# Mutations in a nanobody directed at a pyridoxamine 5'-phosphate oxidase N-terminal domain-containing protein

Target, pyridoxamine 5'-phosphate oxidase N-terminal domain-containing protein: MSFDLHPEARALIESRPPAHLVTTRPNGRPHVALIWLDVTDAGQIQFGTPRWRVKAKNLRHDPRCTLSIQDTVKGENGLIRHLLIEGVATIDDHPEHGDRFMDALYFKYTGTHGFALDEKNPHCLITVDITRVTGHGPWHTGRTTSYGTPI

Starting nanobody, numbered sequentially: QLQLVESGGGLVQPGGSLRLSCEASGSIRIFQINAWYRQAPGKQRELVAWISSDGETDYADSVKGRFTISRDNAKNTVYLQMNSLRPEDTAIYYCAAFISTDDFKIEHWGKGTPVTVSS

Predicted complex (target, then binder):
Amino acid sequence: MSFDLHPEARALIESRPPAHLVTTRPNGRPHVALIWLDVTDAGQIQFGTPRWRVKAKNLRHDPRCTLSIQDTVKGENGLIRHLLIEGVATIDDHPEHGDRFMDALYFKYTGTHGFALDEKNPHCLITVDITRVTGHGPWHTGRTTSYGTPI
Amino acid sequence: QLQLVESGGGLVQPGGSLRLSCEASGSIRIFQINAWYRQAPGKQRELVAWISSDGETDYADSVKGRFTISRDNAKNTVYLQMNSLRPEDTAIYYCAAFISTDDFKIEHWGKGTPVTVSS
């Protein structure tokens, strides 16, 4: 699926920030993981992780997730900008796809190849189809609550 | 490969000052920690100073009050200002950059710049 992601939201992701990924455990408690991510031309979010990791297991159980990315650019009044993305994940367990993706992503973040591949712990490729974009920044039209939280 | 290149080392008299620079071949703002280490002949490499992505700093006790770490994200450069230098500060100084995610940890190291403090 495609999503028309705001150009400045795309630019933030392409600035290679850390992102917090929130998934739901089977018992309903949230799990938060610091990840690296990319965005496709179609506006899908992608990341990779070893298939046995908690974040992957959670998404197999409940594919709904949230990403939080803090921006380094402050708004006009000095408030910190942030990008919140809600979406639904699809997991591709083909090891060539996950490991190749991680090598490319590692290069985009660090400028160097050499991501340590482990055939016993291959990565899955996780693609998030965006359902909602919020947060304080140009990717949202403004404040909708008494505390400035957009809807 | 991301490269870190130190410069600014050399020979200096006790009580003198040097400013070390560490220039990166790519963006440094992604790293959670930028640091300076040093290694004197026959000794283990030791942490000298570090700076976090949010600007927090800390120093080895032996250099507190004399050394200052800073970074300039626009220039992709980390600095170590070394004042009131002592012979005990003689070492090869290395810059390093560290980051981790939930799944992995990354370390990058420079090749080092020598600093000699002697009369």
């Amino acid at each position: 699926m495609s999503f028309d992601l705001h150009p400045e939201a795309r630019a933030l992701i392409e600035s290679r920030p850390p992102a917090h990924l929130v998934t739901t455990r089977p018992n309903g408690r949230p799990h938060v993981a610091l990840i690296w991510l990319d965005v496709t031309d179609a506006g899908q979010i992608q990341f990779g992780t070893p298939r046995w990791r908690v974040k992957a297991k959670n998404l197999r159980h409940d594919p709904r997730c949230t990403l939080s990315i803090q921006d380094t650019v402050k708004g006009e009044n000095g408030l910190i900008r942030h990008l919140l993305i809600e979406g639904v994940a699809t997991i591709d367990d083909h090891p060539e796809h996950g490991d190749r993706f991680m090598d490319a992503l590692y290069f985009k973040y660090t400028g160097t190849h050499g991501f340590a591949l482990d055939e016993k712990n291959p990565h899955c490729l996780i693609t998030v189809d965006i359902t909602r974009v919020t947060g304080h920044g140009p990717w949202h039209t403004g404040r909708t609550t008494s505390y400035g939280t957009p809807i | 490969q991301l490269q870190l290149v130190e410069s600014g080392g050399g020979l200096v008299q006790p009580g003198g000052s040097l400013r070390l620079s560490c220039e990166a071949s790519g963006s440094i703002r992604i790293f959670q920690i930028n640091a300076w280490y040093r290694q004197a002949p026959g000794k283990q490499r030791e942490l000298v100073a570090w700076i976090s992505s949010d600007g927090e700093t800390d120093y080895a006790d032996s250099v507190k009050g004399r050394f200052t770490i800073s970074r300039d994200n626009a220039k992709n450069t980390v600095y170590l200002q070394m004042n009131s230098l002592r012979p005990e500060d003689t070492a090869i100084y290395y810059c390093a950059a560290f980051i981790s995610t939930d799944d992995f940890k990354i370390e990058h190291w420079g090749k080092g710049t020598p600093v000699t403090v002697s009369s």

Nothing here is measured; all structures and outcomes are computed predictions.

## The CDR3 tip

In trial 1, the binder carrying Asp103Asn is predicted to bind far more weakly than the starting design, which serves as the reference. Binder Asp103 forms salt bridges with target Arg53 and Lys55, hydrogen-bonds to Thr49 and rests against Pro50. The variant has no reliable pose. Asparagine is similar in size but neutral, so lost charge plausibly contributes.

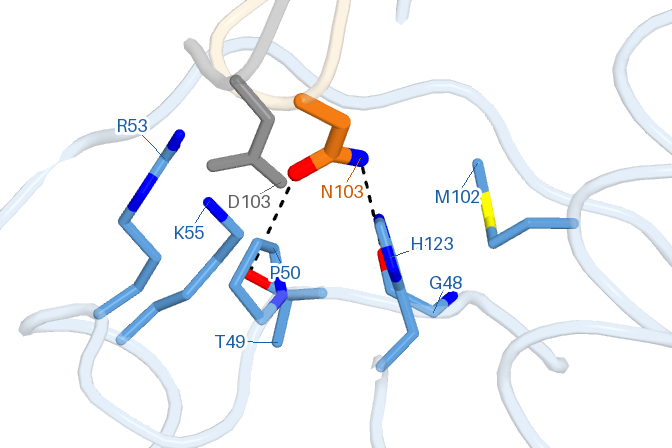
Asp103Asn near target Thr49, Arg53 and Lys55, with the old side chain gray, the new one orange and the target blue. Only one of the repeated predictions is pictured each time, with dashes for its possible hydrogen bonds; only those that persist from model to model count as bonds in the text.

In trial 2, the Ile99Tyr+Asp103Asn+Phe104Glu complex is computed to be much looser than the reference. Binder Ile99 and Phe104 originally contact target Trp36, with Phe104 also reaching Met102 and Phe115. The variant cannot be placed confidently. A charge probably suits this nonpolar patch poorly, but Asp103Asn alone could account for the loss.

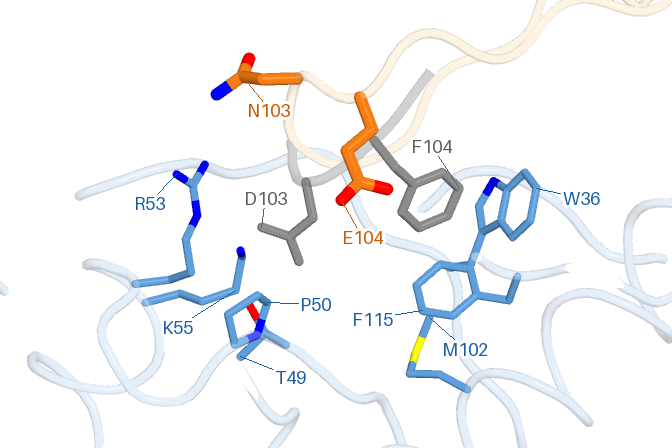
Asp103Asn+Phe104Glu overlaid on the reference pose, near target Trp36, Arg53, Lys55 and Phe115.

## CDR1 and the CDR3 flanks

Trial 3 introduces Ser27Arg, which would be expected to improve binding. Binder Ser27 has no stable partner, whereas Arg27 hydrogen-bonds to the backbone of target Lys108 and lies against Thr110, pairing with its backbone. Binder Gln1 also gains a backbone bond to target His113, and binder Ile30 meets target Trp36. Arginine's reach probably helps anchor CDR1. This variant becomes the reference.

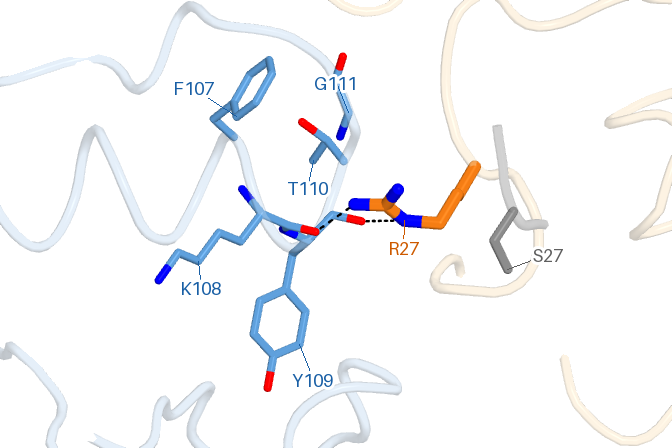
Ser27Arg beside target Lys108 and Thr110.

With Ile30Tyr+Thr101Asn+Ile106Leu, in trial 4, the modeled complex seems far more loosely bound than the reference. Binder residue 30 leaves target Trp36, Tyr109 and Thr110 for Ser15 and Arg16. Binder Asn101 only grazes target Trp36, where threonine sat closely, while Leu106 keeps the contact with target Tyr106. Binder Arg27 loses its bond to target Lys108, and binder Asp102 its packing against target Lys55. The damage cannot be assigned to a single mutation.

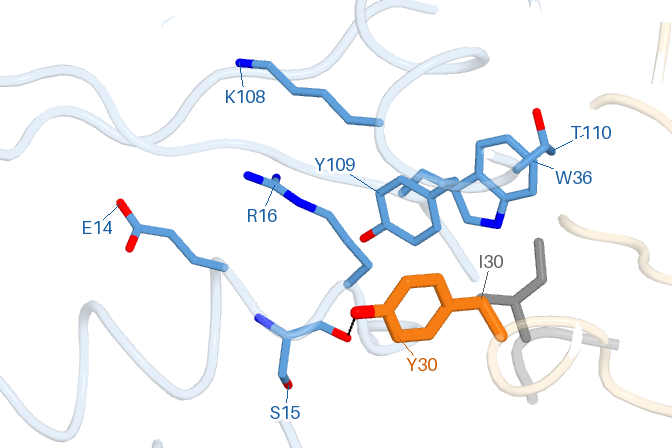
Ile30Tyr among target Ser15, Arg16, Trp36 and Tyr109.

For trial 5, the model suggests that Asn34Thr+Ile106Leu tightens binding, and both mutations join Ser27Arg in the reference. Binder residue 34 has no lasting target contact before or after, and residue 106 touches target Tyr106 in both forms. Binder Ile30 even loses its packing against target Tyr109, so the contacts do not explain the gain.

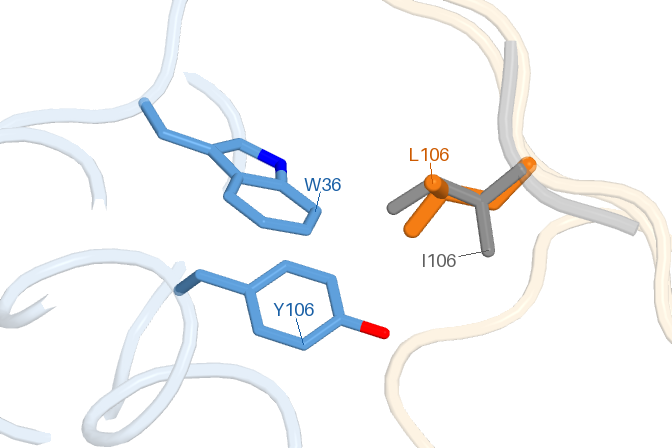
Ile106Leu beside target Trp36 and Tyr106.

The Thr101Asn variant of trial 6 is predicted to bind about as well as the reference and is not kept. Binder residue 101 trades target Trp36 for Leu34, apparently an even exchange between small polar side chains.

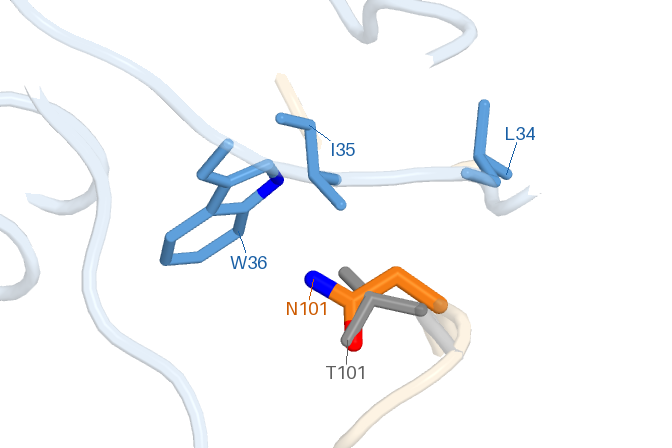
Thr101Asn near target Leu34, Ile35 and Trp36.

Carrying Ile30Tyr alone, in trial 7, the binder forms a weaker predicted interaction than the reference. Binder Ile30 lightly brushes target Arg16, Trp36, Tyr109 and Thr110. The tyrosine settles against Arg16, but binder Arg29 loses its hydrogen bond to the backbone of target Ser15, a cost the ring contact may not repay in this background.

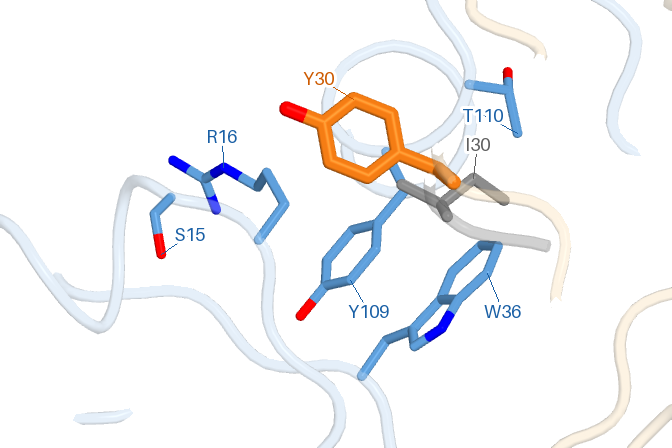
Ile30Tyr near target Ser15, Arg16 and Tyr109.

## Charged residues of the binding loops

In trial 8, the Arg27Lys+Arg29Lys+Asp102Tyr complex is computed to hold together much less tightly than the reference. There, binder Arg27 bonds to the backbone of target Phe107, Lys108 and Thr110, and Arg29 to that of target Ser15. Binder Asp102 forms salt bridges with target Arg53 and Lys55 and a backbone bond with Leu34. No dependable pose emerges for the variant. Replacing that acid with a bulky neutral ring is a likely cause, though the lysines may contribute.

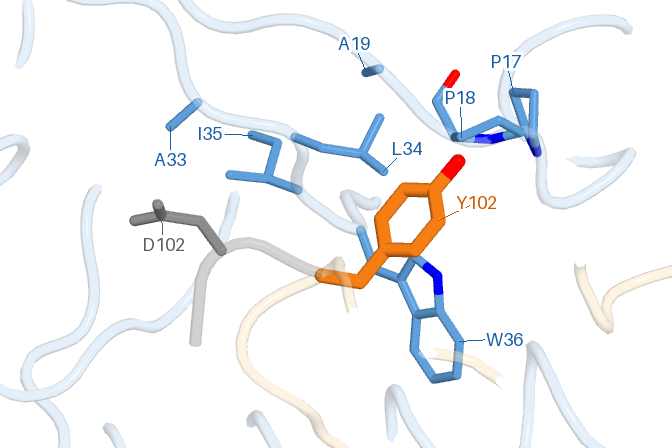
Asp102Tyr overlaid on the reference pose, near target Ala33, Leu34 and Trp36.

Making Ile99Phe+Asp103Lys, in trial 9, would be expected to compromise binding severely. In the reference, binder Ile99 contacts target Trp36 and binder Asp103 pairs with target Arg53 and Lys55. The variant's placement is uncertain, but a lysine would presumably be repelled by these basic residues.

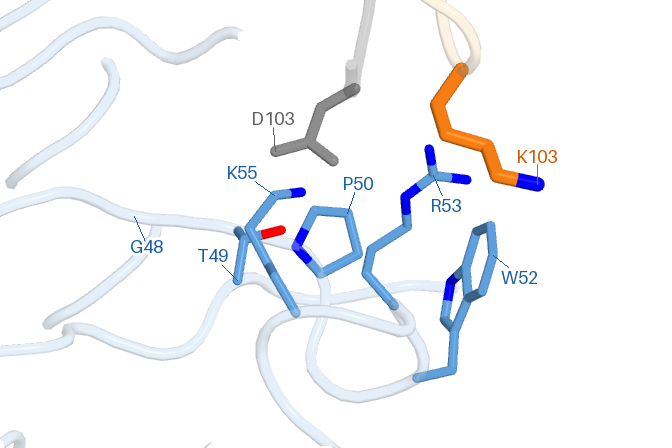
Asp103Lys overlaid on the reference pose, near target Thr49, Arg53 and Lys55.

## Position 30 and the interface rim

With Ile30Thr+Ser100Asn+His108Gly, in trial 10, the predicted complex seems far looser than the reference. Binder Ile30, Ser100 and His108 make only glancing contacts, the latter two with target Leu34 and Tyr106 respectively. The variant has no trustworthy pose, and such light contacts do not explain so large a loss.

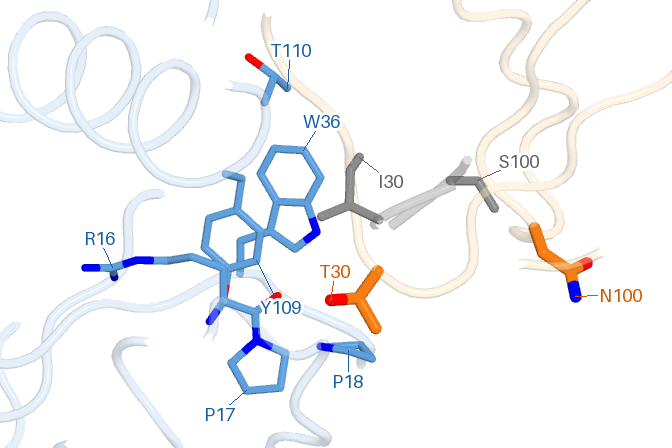
Ile30Thr+Ser100Asn overlaid on the reference pose, near target Arg16, Trp36 and Tyr109.

The model for trial 11 suggests that Ile30Tyr+Asp58Tyr+Ser100Val tightens binding, and all three enter the reference. Binder Tyr30 now lies against target Ser15, Arg16 and Tyr109. Binder residue 58 still lacks a steady partner, and residue 100 still only skims target Leu34. Binder Leu2 and Phe31 gain contact with target Thr110, and Leu2 a backbone hydrogen bond to target Tyr106, although binder Arg29 again loses its bond. Because Ile30Tyr alone is unfavorable, one or both companion mutations appear necessary, perhaps through an effect on loop shape.

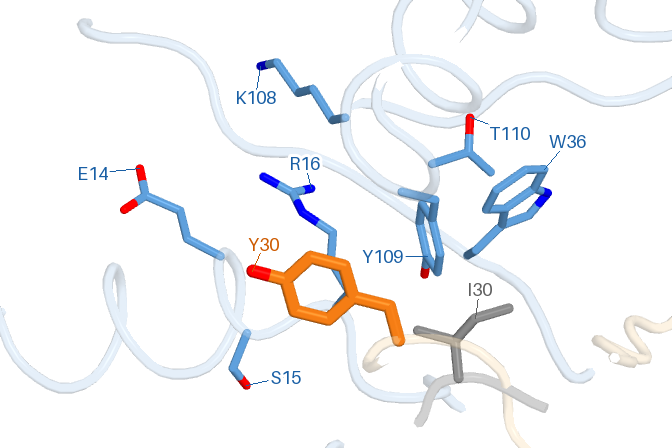
Ile30Tyr among target Ser15, Arg16, Tyr109 and Thr110.

## The pockets around binder positions 103 and 104

The Gly26Leu+Ile99Phe+Asp103Glu variant of trial 12 is predicted to bind far worse than the reference. Beforehand, binder Gly26 grazes target Thr110 and Thr112, Ile99 rests on target Tyr109, and Asp103 holds its salt bridges. The new contacts cannot be established. Each replacement is larger, so crowding is possible.

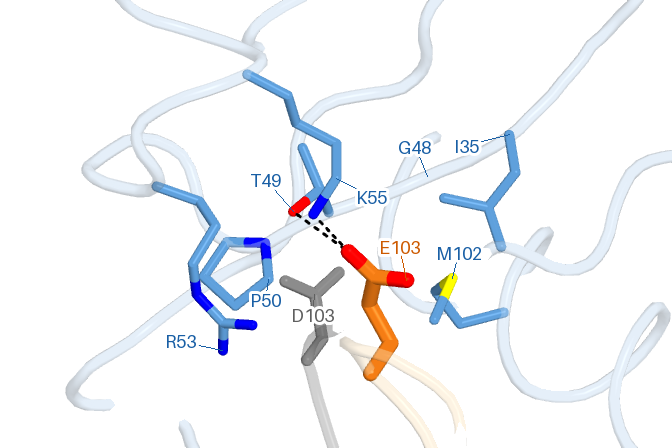
Asp103Glu near target Thr49, Pro50, Arg53 and Lys55.

Carrying Thr101Val+Phe104Tyr, in trial 13, the binder forms a much weaker computed interaction than the reference. Both original residues contact target Trp36, and binder Phe104 also meets target Met102 and Phe115. The variant lacks a reliable pose. Tyrosine's hydroxyl may be unwelcome in this nonpolar pocket, but neither mutation is tested alone.

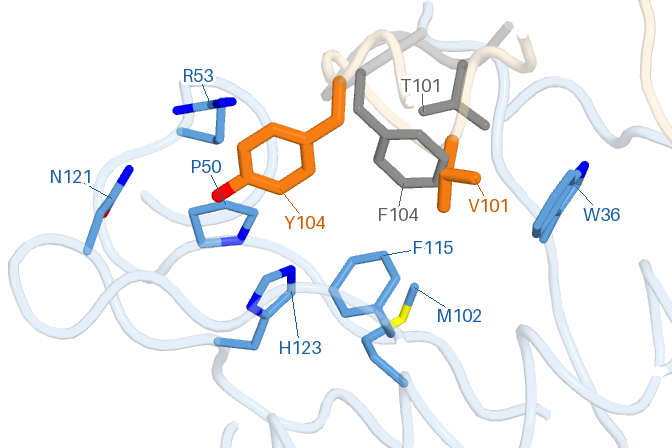
Thr101Val+Phe104Tyr near target Trp36, Met102 and Phe115.

In trial 14, the complex with Asp103Glu alone is predicted to be far less tightly bound than the reference. Binder Glu103 keeps the bonds to target Thr49, Arg53 and Lys55 and also reaches Met102, while binder Thr101 and Phe104 gain contacts. However, binder Leu2 loses target Tyr106 and Thr110, and binder Ile99 loses target Tyr109. The extra methylene may shift the binder, suggesting that length matters here as well as charge.

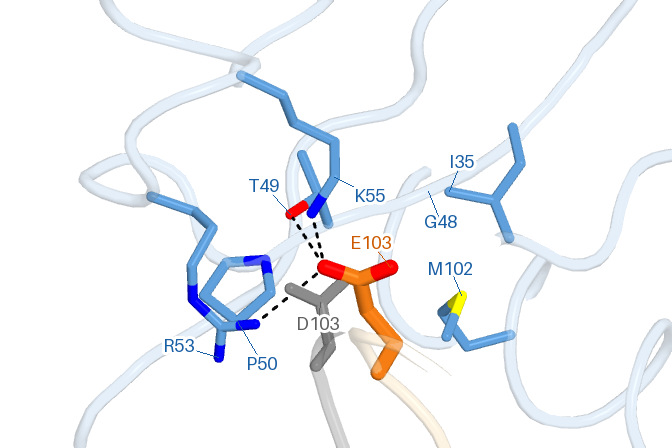
Asp103Glu beside target Thr49, Arg53, Lys55 and Met102.

If Arg27Asn+Asp103Tyr were made, as in trial 15, binding would be expected to fall far below that of the reference. The variant, which cannot be positioned with confidence, lacks both the arginine that reaches the backbone of target Phe107 and Lys108 and the acid that pairs with target Arg53 and Lys55. Either loss could contribute.

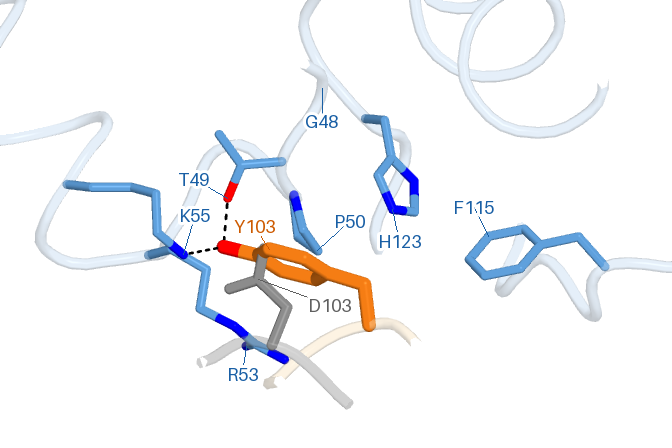
Asp103Tyr near target Thr49, Pro50, Arg53 and Lys55.

## The whole interface

The best design comes from trial 11 and carries Ser27Arg+Ile30Tyr+Asn34Thr+Asp58Tyr+Ser100Val+Ile106Leu. It is predicted to bind far better than the starting nanobody, with a confidently modeled interface.

Final sequence: QLQLVESGGGLVQPGGSLRLSCEASGRIRYFQITAWYRQAPGKQRELVAWISSDGETYYADSVKGRFTISRDNAKNTVYLQMNSLRPEDTAIYYCAAFIVTDDFKLEHWGKGTPVTVSS

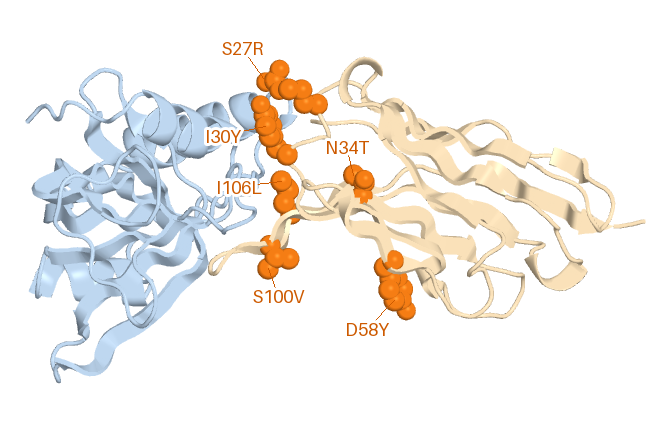
The final complex, with the target pale blue, the binder pale orange and the mutated side chains as orange spheres.

The predictions favor a binder with aspartates at 102 and 103 facing target Arg53 and Lys55. The evidence is firmest at 103, where even asparagine and glutamate fare badly. Alongside these, they favor nonpolar side chains: phenylalanine at 104 against target Trp36, Met102 and Phe115, isoleucine at 99 against target Tyr109, and leucine at 106 against target Trp36 and Tyr106. These positions, like 102, are varied only in combinations. Position 101 accepts threonine or asparagine.

In CDR1, the predictions favor arginine at 27, which reaches the target backbone at Phe107 and Lys108. Tyrosine at 30 is favored only in company with Asp58Tyr+Ser100Val, so residues with little direct contact deserve attention too. The main changes to avoid are neutralizing, reversing or lengthening the acid at 103 and, less certainly, placing a bulky neutral residue at 102 or adding polarity at 104.